# A helical minibinder against a streptococcal TetR family regulator

The surface covered by the binder lay on a TetR family regulatory protein from Streptococcus. It was built mostly from helices and was rich in leucine and aromatic side chains, with charged and polar residues among them. The binder, 77 residues long, presented two helices and their connecting loop. All structures and binding effects described here were predicted by computation, and none was measured.

Target sequence: MFRMERVKRKESLFVESVVEALWELLEDKSFEKISVSELVERAGIGRVTFYRNFSNKEEVLERSFNLESQAWLTERQIDLSDWSDAHLLLALRQFFDFWYEQQDKIRLLTANHLDYLLEEVLDRYFKEKLGDLTDDFHLQFIVGGFFRVLKTWVARGCKESPDDIMRLMSEQ

Starting binder: SELEEELEEVRYLIVAMYAAIAMVVTAYFMANDDGDDEELEEQVRRILIALLRKIRELKVRMAELERLVAEERRRNQ

The predicted pose of the binder on its target:
């Protein structure tokens, strides 16, 4: 069992409220025009509580990515210890489905020039946790290339099936 | 031909294993938000090593199939 379940119960009540408030405000106005005051008012918390949990509004988006990913792992019952080909292909299909389900949010990030935050979060973990595992350039190429493909797929309206995308990538 | 179909399937599997590496890295990041779960980190390392090994095996098979397909095409000219 992942440690996330215990941490998620207590701290996520305030975090979830602020995350929801941010996404609601982004539907109506640009990220630059959203103040911390608006966030805390919409979320129903105080400024002290906000700064106890976040340094700035960009961190709210980063936390949103973490929460959605934790929910995805839990809801889909993805088992990181089972790497049979069948389970792996199913998990990959579910990973594409997750991006499809989040496509409106990903498009809002792009419209606000914030899609780079997704890449910064992943890049930070690569450098801090996986940089010494194997050939860092090779691993970066694999993961970076794949996330660029996912971003492109969403930007184009998710028109291709996941199988179509993987087959197009394999034609070389 | 059957060789060409197998080659296409092996190429697809290599791409799927690359996508699996990206998925595992993402899941590790999201499951370990404070970055100090040593058990999870070791499990992820073992999975990544296994995936990289599988990619190497598939690339060896791919090279063999490419040679066999080239031979088949020469015979059919």
């Amino acid at each position: 069992m992942f440690r996330m379940e215990r941490v998620k119960r207590k701290e996520s009540l305030f975090v979830e409220s602020v995350v929801e408030a941010l996404w609601e405000l982004l539907e109506d106005k640009s990220f630059e025009k959203i103040s911390v005051s608006e966030l805390v008012e919409r979320a129903g918390i105080g400024r002290v509580t906000f700064y106890r949990n976040f340094s700035n509004k960009e961190e709210v988006l980063e936390r949103s990515f973490n929460l959605e990913s934790q929910a995805w792992l839990t809801e889909r019952q993805i088992d990181l210890s089972d790497w049979s080909d069948a389970h792996l292909l199913l998990a990959l299909r579910q990973f594409f489905d997750f991006w499809y389900e989040q496509q409106d949010k990903i498009r809002l990030l792009t419209a606000n020039h914030l899609d780079y935050l997704l890449e910064e979060v992943l890049d930070r973990y690569f450098k801090e946790k996986l940089g010494d595992l194997t050939d860092d350039f090779h691993l970066q190429f694999i993961v970076g290339g794949f996330f660029r493909v996912l971003k492109t797929w969403v930007a184009r309206g998710c028109k291709e099936s996941p199988d179509d995308i993987m087959r197009l990538m394999s034609e070389q | 031909s059957e060789l060409e179909e197998e080659l296409e399937e092996v190429r697809y599997l290599i791409v799927a294993m690359y996508a699996a590496i990206a998925m595992v890295v993402t899941a590790y990041f999201m499951a370990n938000d404070d970055g100090d779960d040593e058990e999870l980190e070791e499990q992820v390392r073992r999975i990544l090593i296994a995936l990289l090994r599988k990619i190497r095996e598939l690339k060896v098979r791919m090279a063999e199939l490419e040679r066999l397909v080239a031979e088949e095409r020469r015979r059919n000219q």

Each step mutated the incumbent, the best binder up to that point, and was judged against it.

## The first helix and the target's aromatic cluster

Step 1 introduced A22F/D33P, and predicted affinity rose. On the binder's first helix, A22 had touched only target F146, whereas F22 reached into a hydrophobic cluster that included target F95, F126, V143, F146, F147 and L150. In the loop, D33 had only grazed the target, while P33 rested on target N66 and made a backbone hydrogen bond with Y125. Fuller packing, a stiffer loop or both may have helped. The pair was carried forward.

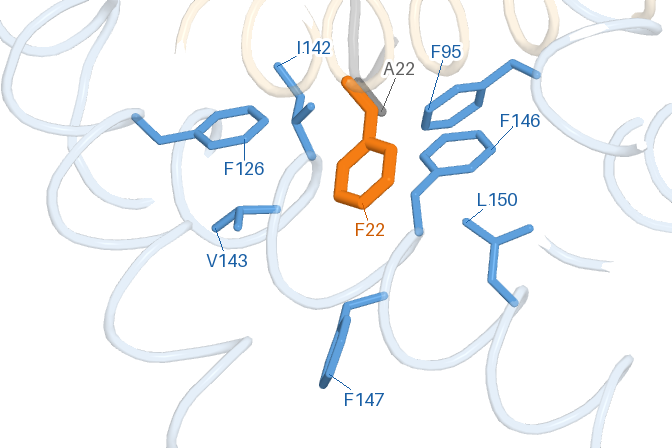
A22F among target F95, F126, F146 and F147, with the old side chain in gray, the new one in orange and target residues in blue. Here and below, any dashes link polar atoms that lie close in one sampled model; a bond that most other predictions lack is treated as absent in the text.

Step 2, A19D/F22L, ranked far lower and was discarded. Binder A19 had lain against target L92 and F146, beside the cluster occupied by binder F22. The variant could not be placed reliably, so its contacts were unknown. Burying a carboxylate among nonpolar groups was a plausible cost, although the leucine's share could not be separated.

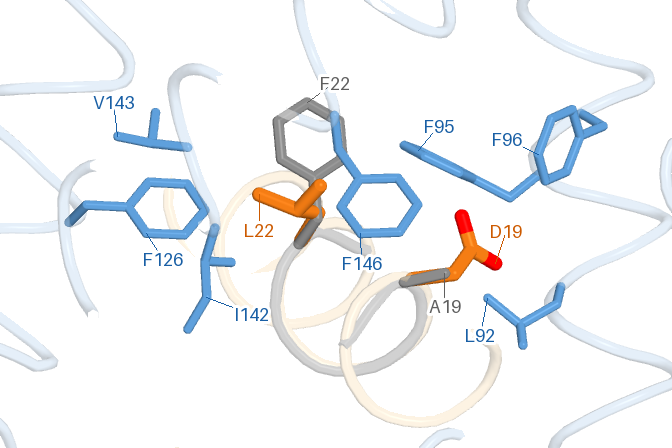
A19D/F22L superimposed on the earlier design's pose, near target L92, F95, F126 and F146.

With M17Y/I47A, in step 3, the design was predicted to bind more tightly. Binder Y17 kept the methionine's contact with target L88 and added hydrogen bonds to target D85 and the backbone of W83, suggesting that a ring tipped with a hydroxyl suited this partly polar patch. On the second helix, A47 still touched target L80 and W83, as isoleucine had. Both mutations entered the incumbent, their separate effects unresolved.

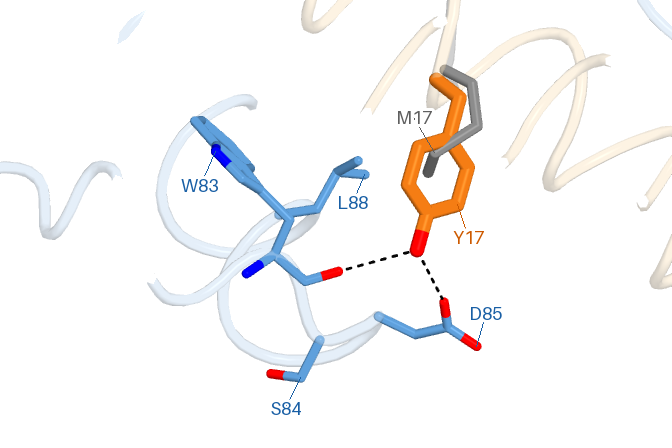
M17Y beside target W83, S84, D85 and L88.

Step 4, E9K/A19V, left predicted affinity about the same and was not retained. Reversing the charge at binder position 9 removed a salt bridge to target R167. Binder V19 kept the alanine's contacts with target L92 and F146 and also reached M166. The changes may have offset each other, or each may have mattered little.

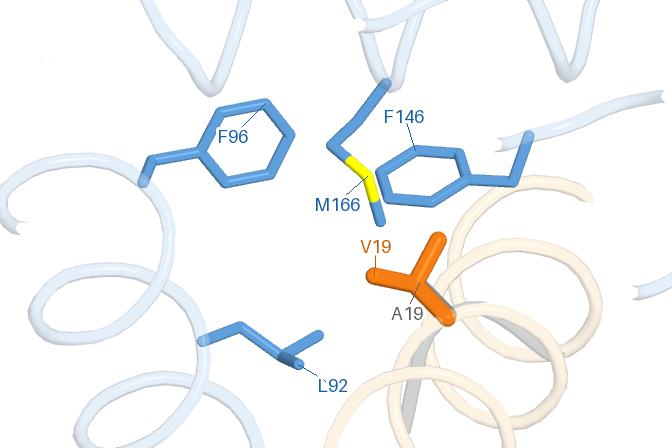
A19V near target L92, F96, F146 and M166.

For F22V/P33A, in step 5, the predicted effect was negative. Valine met only target I142 and F146, giving up most of the phenylalanine's reach into the cluster. Alanine lost the proline's contact with target Y125 and merely brushed N66. Either loss could have contributed, and the incumbent stood.

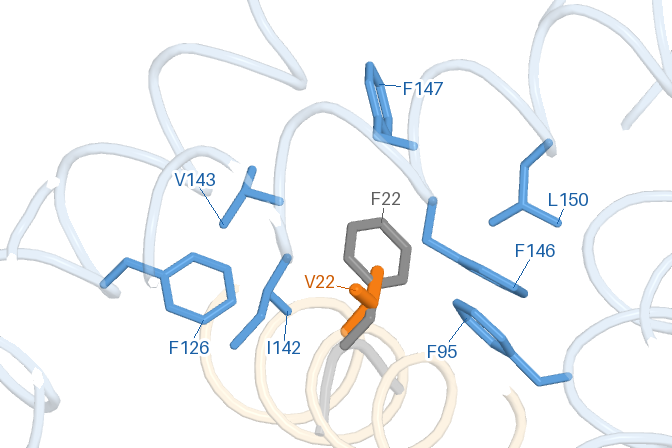
F22V among target F95, F126, I142, F146 and F147.

## The second helix and the approach to the loop

Step 6, L51I/L52N, ranked about level with the incumbent, which stayed in place. Binder I51 lay against target W83 as leucine had, while N52 gave up a contact with target L133. That nonpolar contact appeared dispensable in this setting.

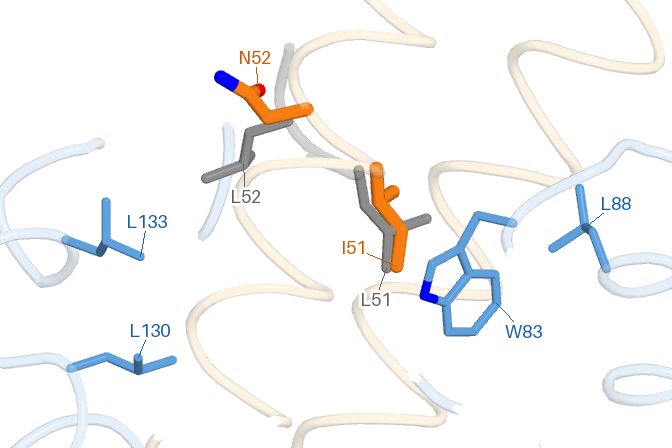
L51I/L52N with target W83, L88, L130 and L133.

Step 7 combined F29G/L51F and ranked higher. Binder F29 had leaned on target Y125 and K129, whereas glycine made a backbone hydrogen bond to Y125. Nearby, the backbone of binder A27 gained a hydrogen bond to target S69. At binder position 51, an aromatic ring replaced leucine against target W83. Closer seating of the first helix and a broader face against the tryptophan were both possible explanations. Both mutations were kept.

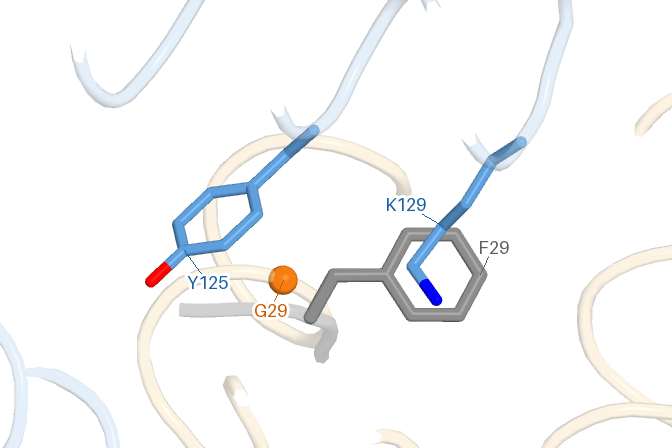
F29G beside target Y125 and K129.

After F51A/M62R, in step 8, predicted affinity fell, and the pair was dropped. Binder A51 still touched target W83, though a methyl group offers far less surface than a ring, and binder G29 lost its hydrogen bond to target Y125. Position 62 had no lasting target contact before or after. This pointed toward the lost ring without excluding an indirect effect of the arginine.

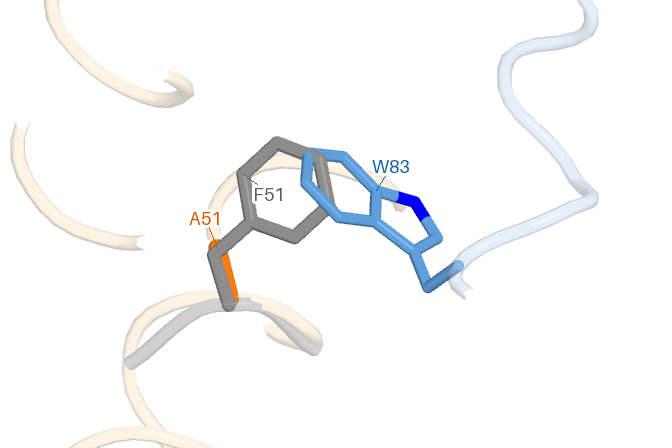
F51A opposite target W83.

Step 9, Y17R/L48F, had an essentially neutral predicted effect and was not adopted. Binder R17 replaced the tyrosine's hydrogen bond to target D85 with a salt bridge, bonded to the backbone of W83 and stayed against L88. Binder L48 had touched target K129 and L130, while F48 spread over F126, L130, L133 and T134. These additions brought no evident net benefit, perhaps because other contacts lapsed, including that of binder F22 with target F126.

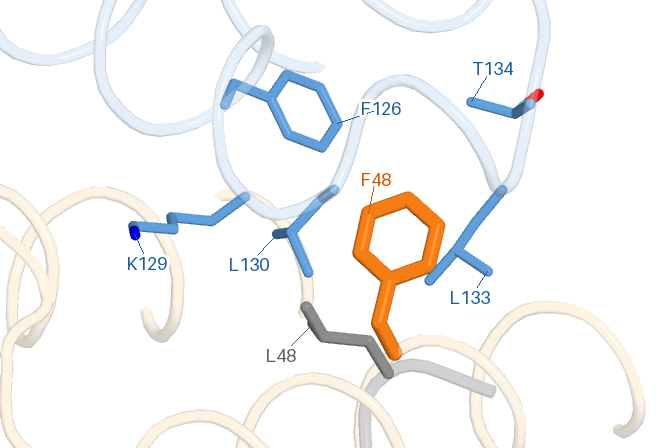
L48F near target F126, K129, L130, L133 and T134.

## Along the contact face of the first helix

The variant of step 10, F22V/M30Q, was predicted to bind about as tightly as the incumbent and did not replace it. Binder V22 retained only target V143 and F146. Q30 kept the backbone hydrogen bond to target N66 and the contact with V121, but traded L118, L122 and Y125 for F65. The contacts did not explain why so much lost packing cost so little.

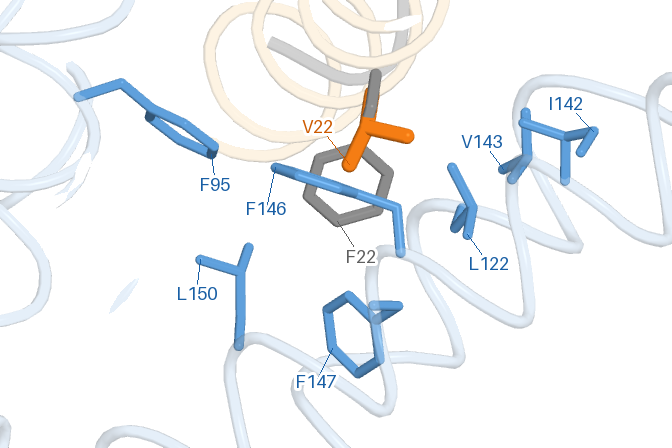
F22V with target F95, L122, V143, F146 and F147.

Step 11 brought F22K/Y28E, and predicted affinity fell sharply. Lysine put a charged side chain against target V143 and F146, where the ring had been. Binder E28 formed a salt bridge with target K129 but abandoned the tyrosine's contacts with L73 and L80. Stripping water from a lysine in a nonpolar site was probably costly, and losing the tyrosine may have added to the penalty. Neither mutation was kept.

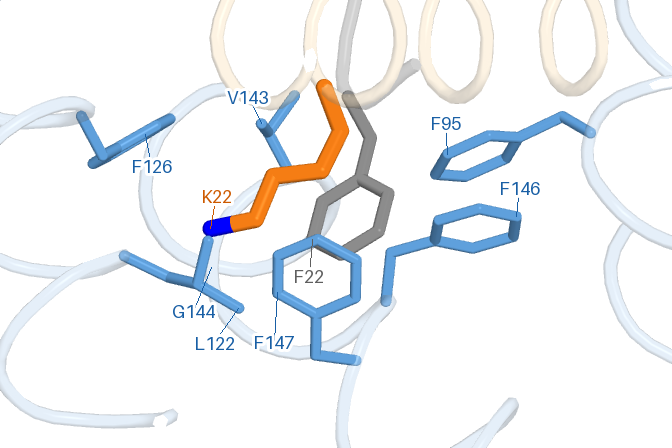
F22K among target F95, F126, V143, F146 and F147.

In step 12, M23E/P33D had a large negative predicted effect and was set aside. Binder M23 had nestled among target W72, W83, A91, L92 and F95. Glutamate kept only A91 and F95, while forming a salt bridge with target R76. In the loop, D33 stayed against target Y125 and hydrogen-bonded to it, but lost the proline's contact with N66. The new polar bonds apparently did not repay the cost of a charge in a hydrophobic recess, a looser loop, or both.

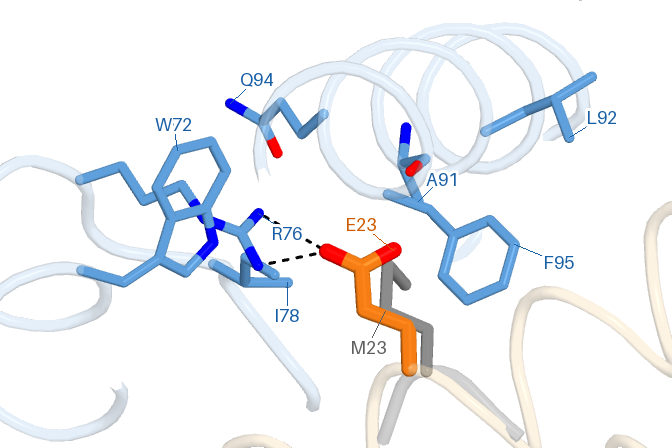
M23E near target W72, R76, A91, L92 and F95.

Step 13, Y12F/F22V, ranked about the same, leaving the incumbent unchanged. Without its hydroxyl, binder residue 12 lost a hydrogen bond to target D163, but the ring still covered D163, M166 and R167 and now touched L89. Binder V22 again met only target V143 and F146. Valine had now been tolerated with two different partners, suggesting that nonpolar character mattered more than size at position 22, and that P33A may have contributed to the decline in step 5.

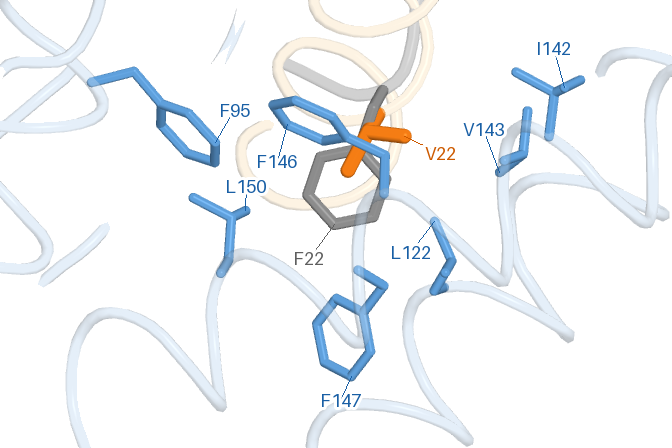
F22V beside target F95, I142, V143, F146 and L150.

With A20V/M30V, in step 14, the design was predicted to bind more weakly, and the incumbent remained. Binder V20 added target L92 to the alanine's contact with L88. V30 kept the backbone bond to target N66, but touched F65 and S69 in place of L118, V121, L122 and Y125. Crowding at position 20, shorter reach at position 30 or valine's modest helix propensity could each have been responsible.

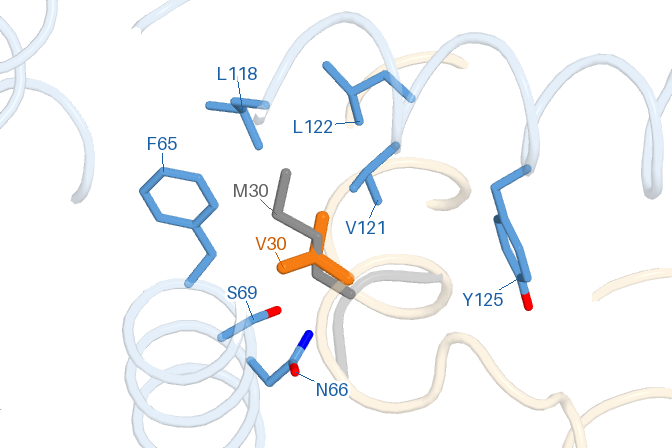
M30V with target F65, N66, S69, L122 and Y125.

Step 15, L13F/A20G, ranked higher and became the incumbent. Binder F13 kept the leucine's contact with target D85 and extended to L89, while G20 only skimmed target L88 and L92. Binder Y12 also gained target L89, and binder F51 gained L88. A larger ring and the removal of a nearby methyl group may together have improved the fit against this target helix, but neither was tested alone.

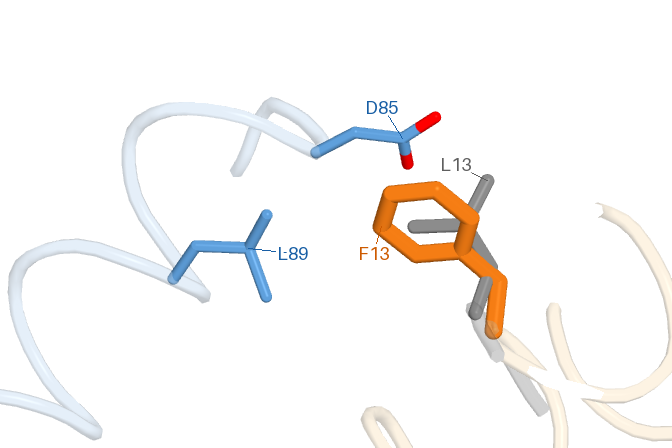
L13F beside target D85 and L89.

## The interface as a whole

The design from step 15 was the best overall and ranked far higher than the start. It carried L13F/M17Y/A20G/A22F/F29G/D33P/I47A/L51F.

Final binder: SELEEELEEVRYFIVAYYAGIFMVVTAYGMANPDGDDEELEEQVRRALIAFLRKIRELKVRMAELERLVAEERRRNQ

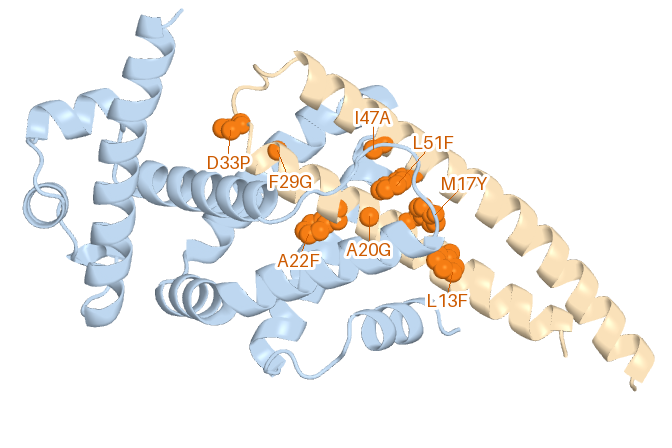
The final complex, with the target in pale blue, the binder in pale orange and side chains that differ from the start as orange spheres.

The predictions favored a nonpolar face on the binder's first helix, with Y18, A19, F22, M23, V25 and T26 covering the surface around target L92, F95, F126 and F146. Phenylalanine reached furthest at position 22, although valine was tolerated in some combinations. Around this core, the preferred binder placed aromatic rings at positions 12 and 13 near target L89, and at position 51 against target W83. It also had a hydrogen-bond donor at position 17 for target D85, glycines at positions 20 and 29, a long side chain at position 30 and proline at position 33. Because mutations came in pairs, these individual preferences remained inferences.

The predictions argued most strongly against combinations that put a charge at binder position 19, 22 or 23, even when a salt bridge formed. They also disfavored those that trimmed position 33 or 51 to alanine, or placed valine at both 20 and 30.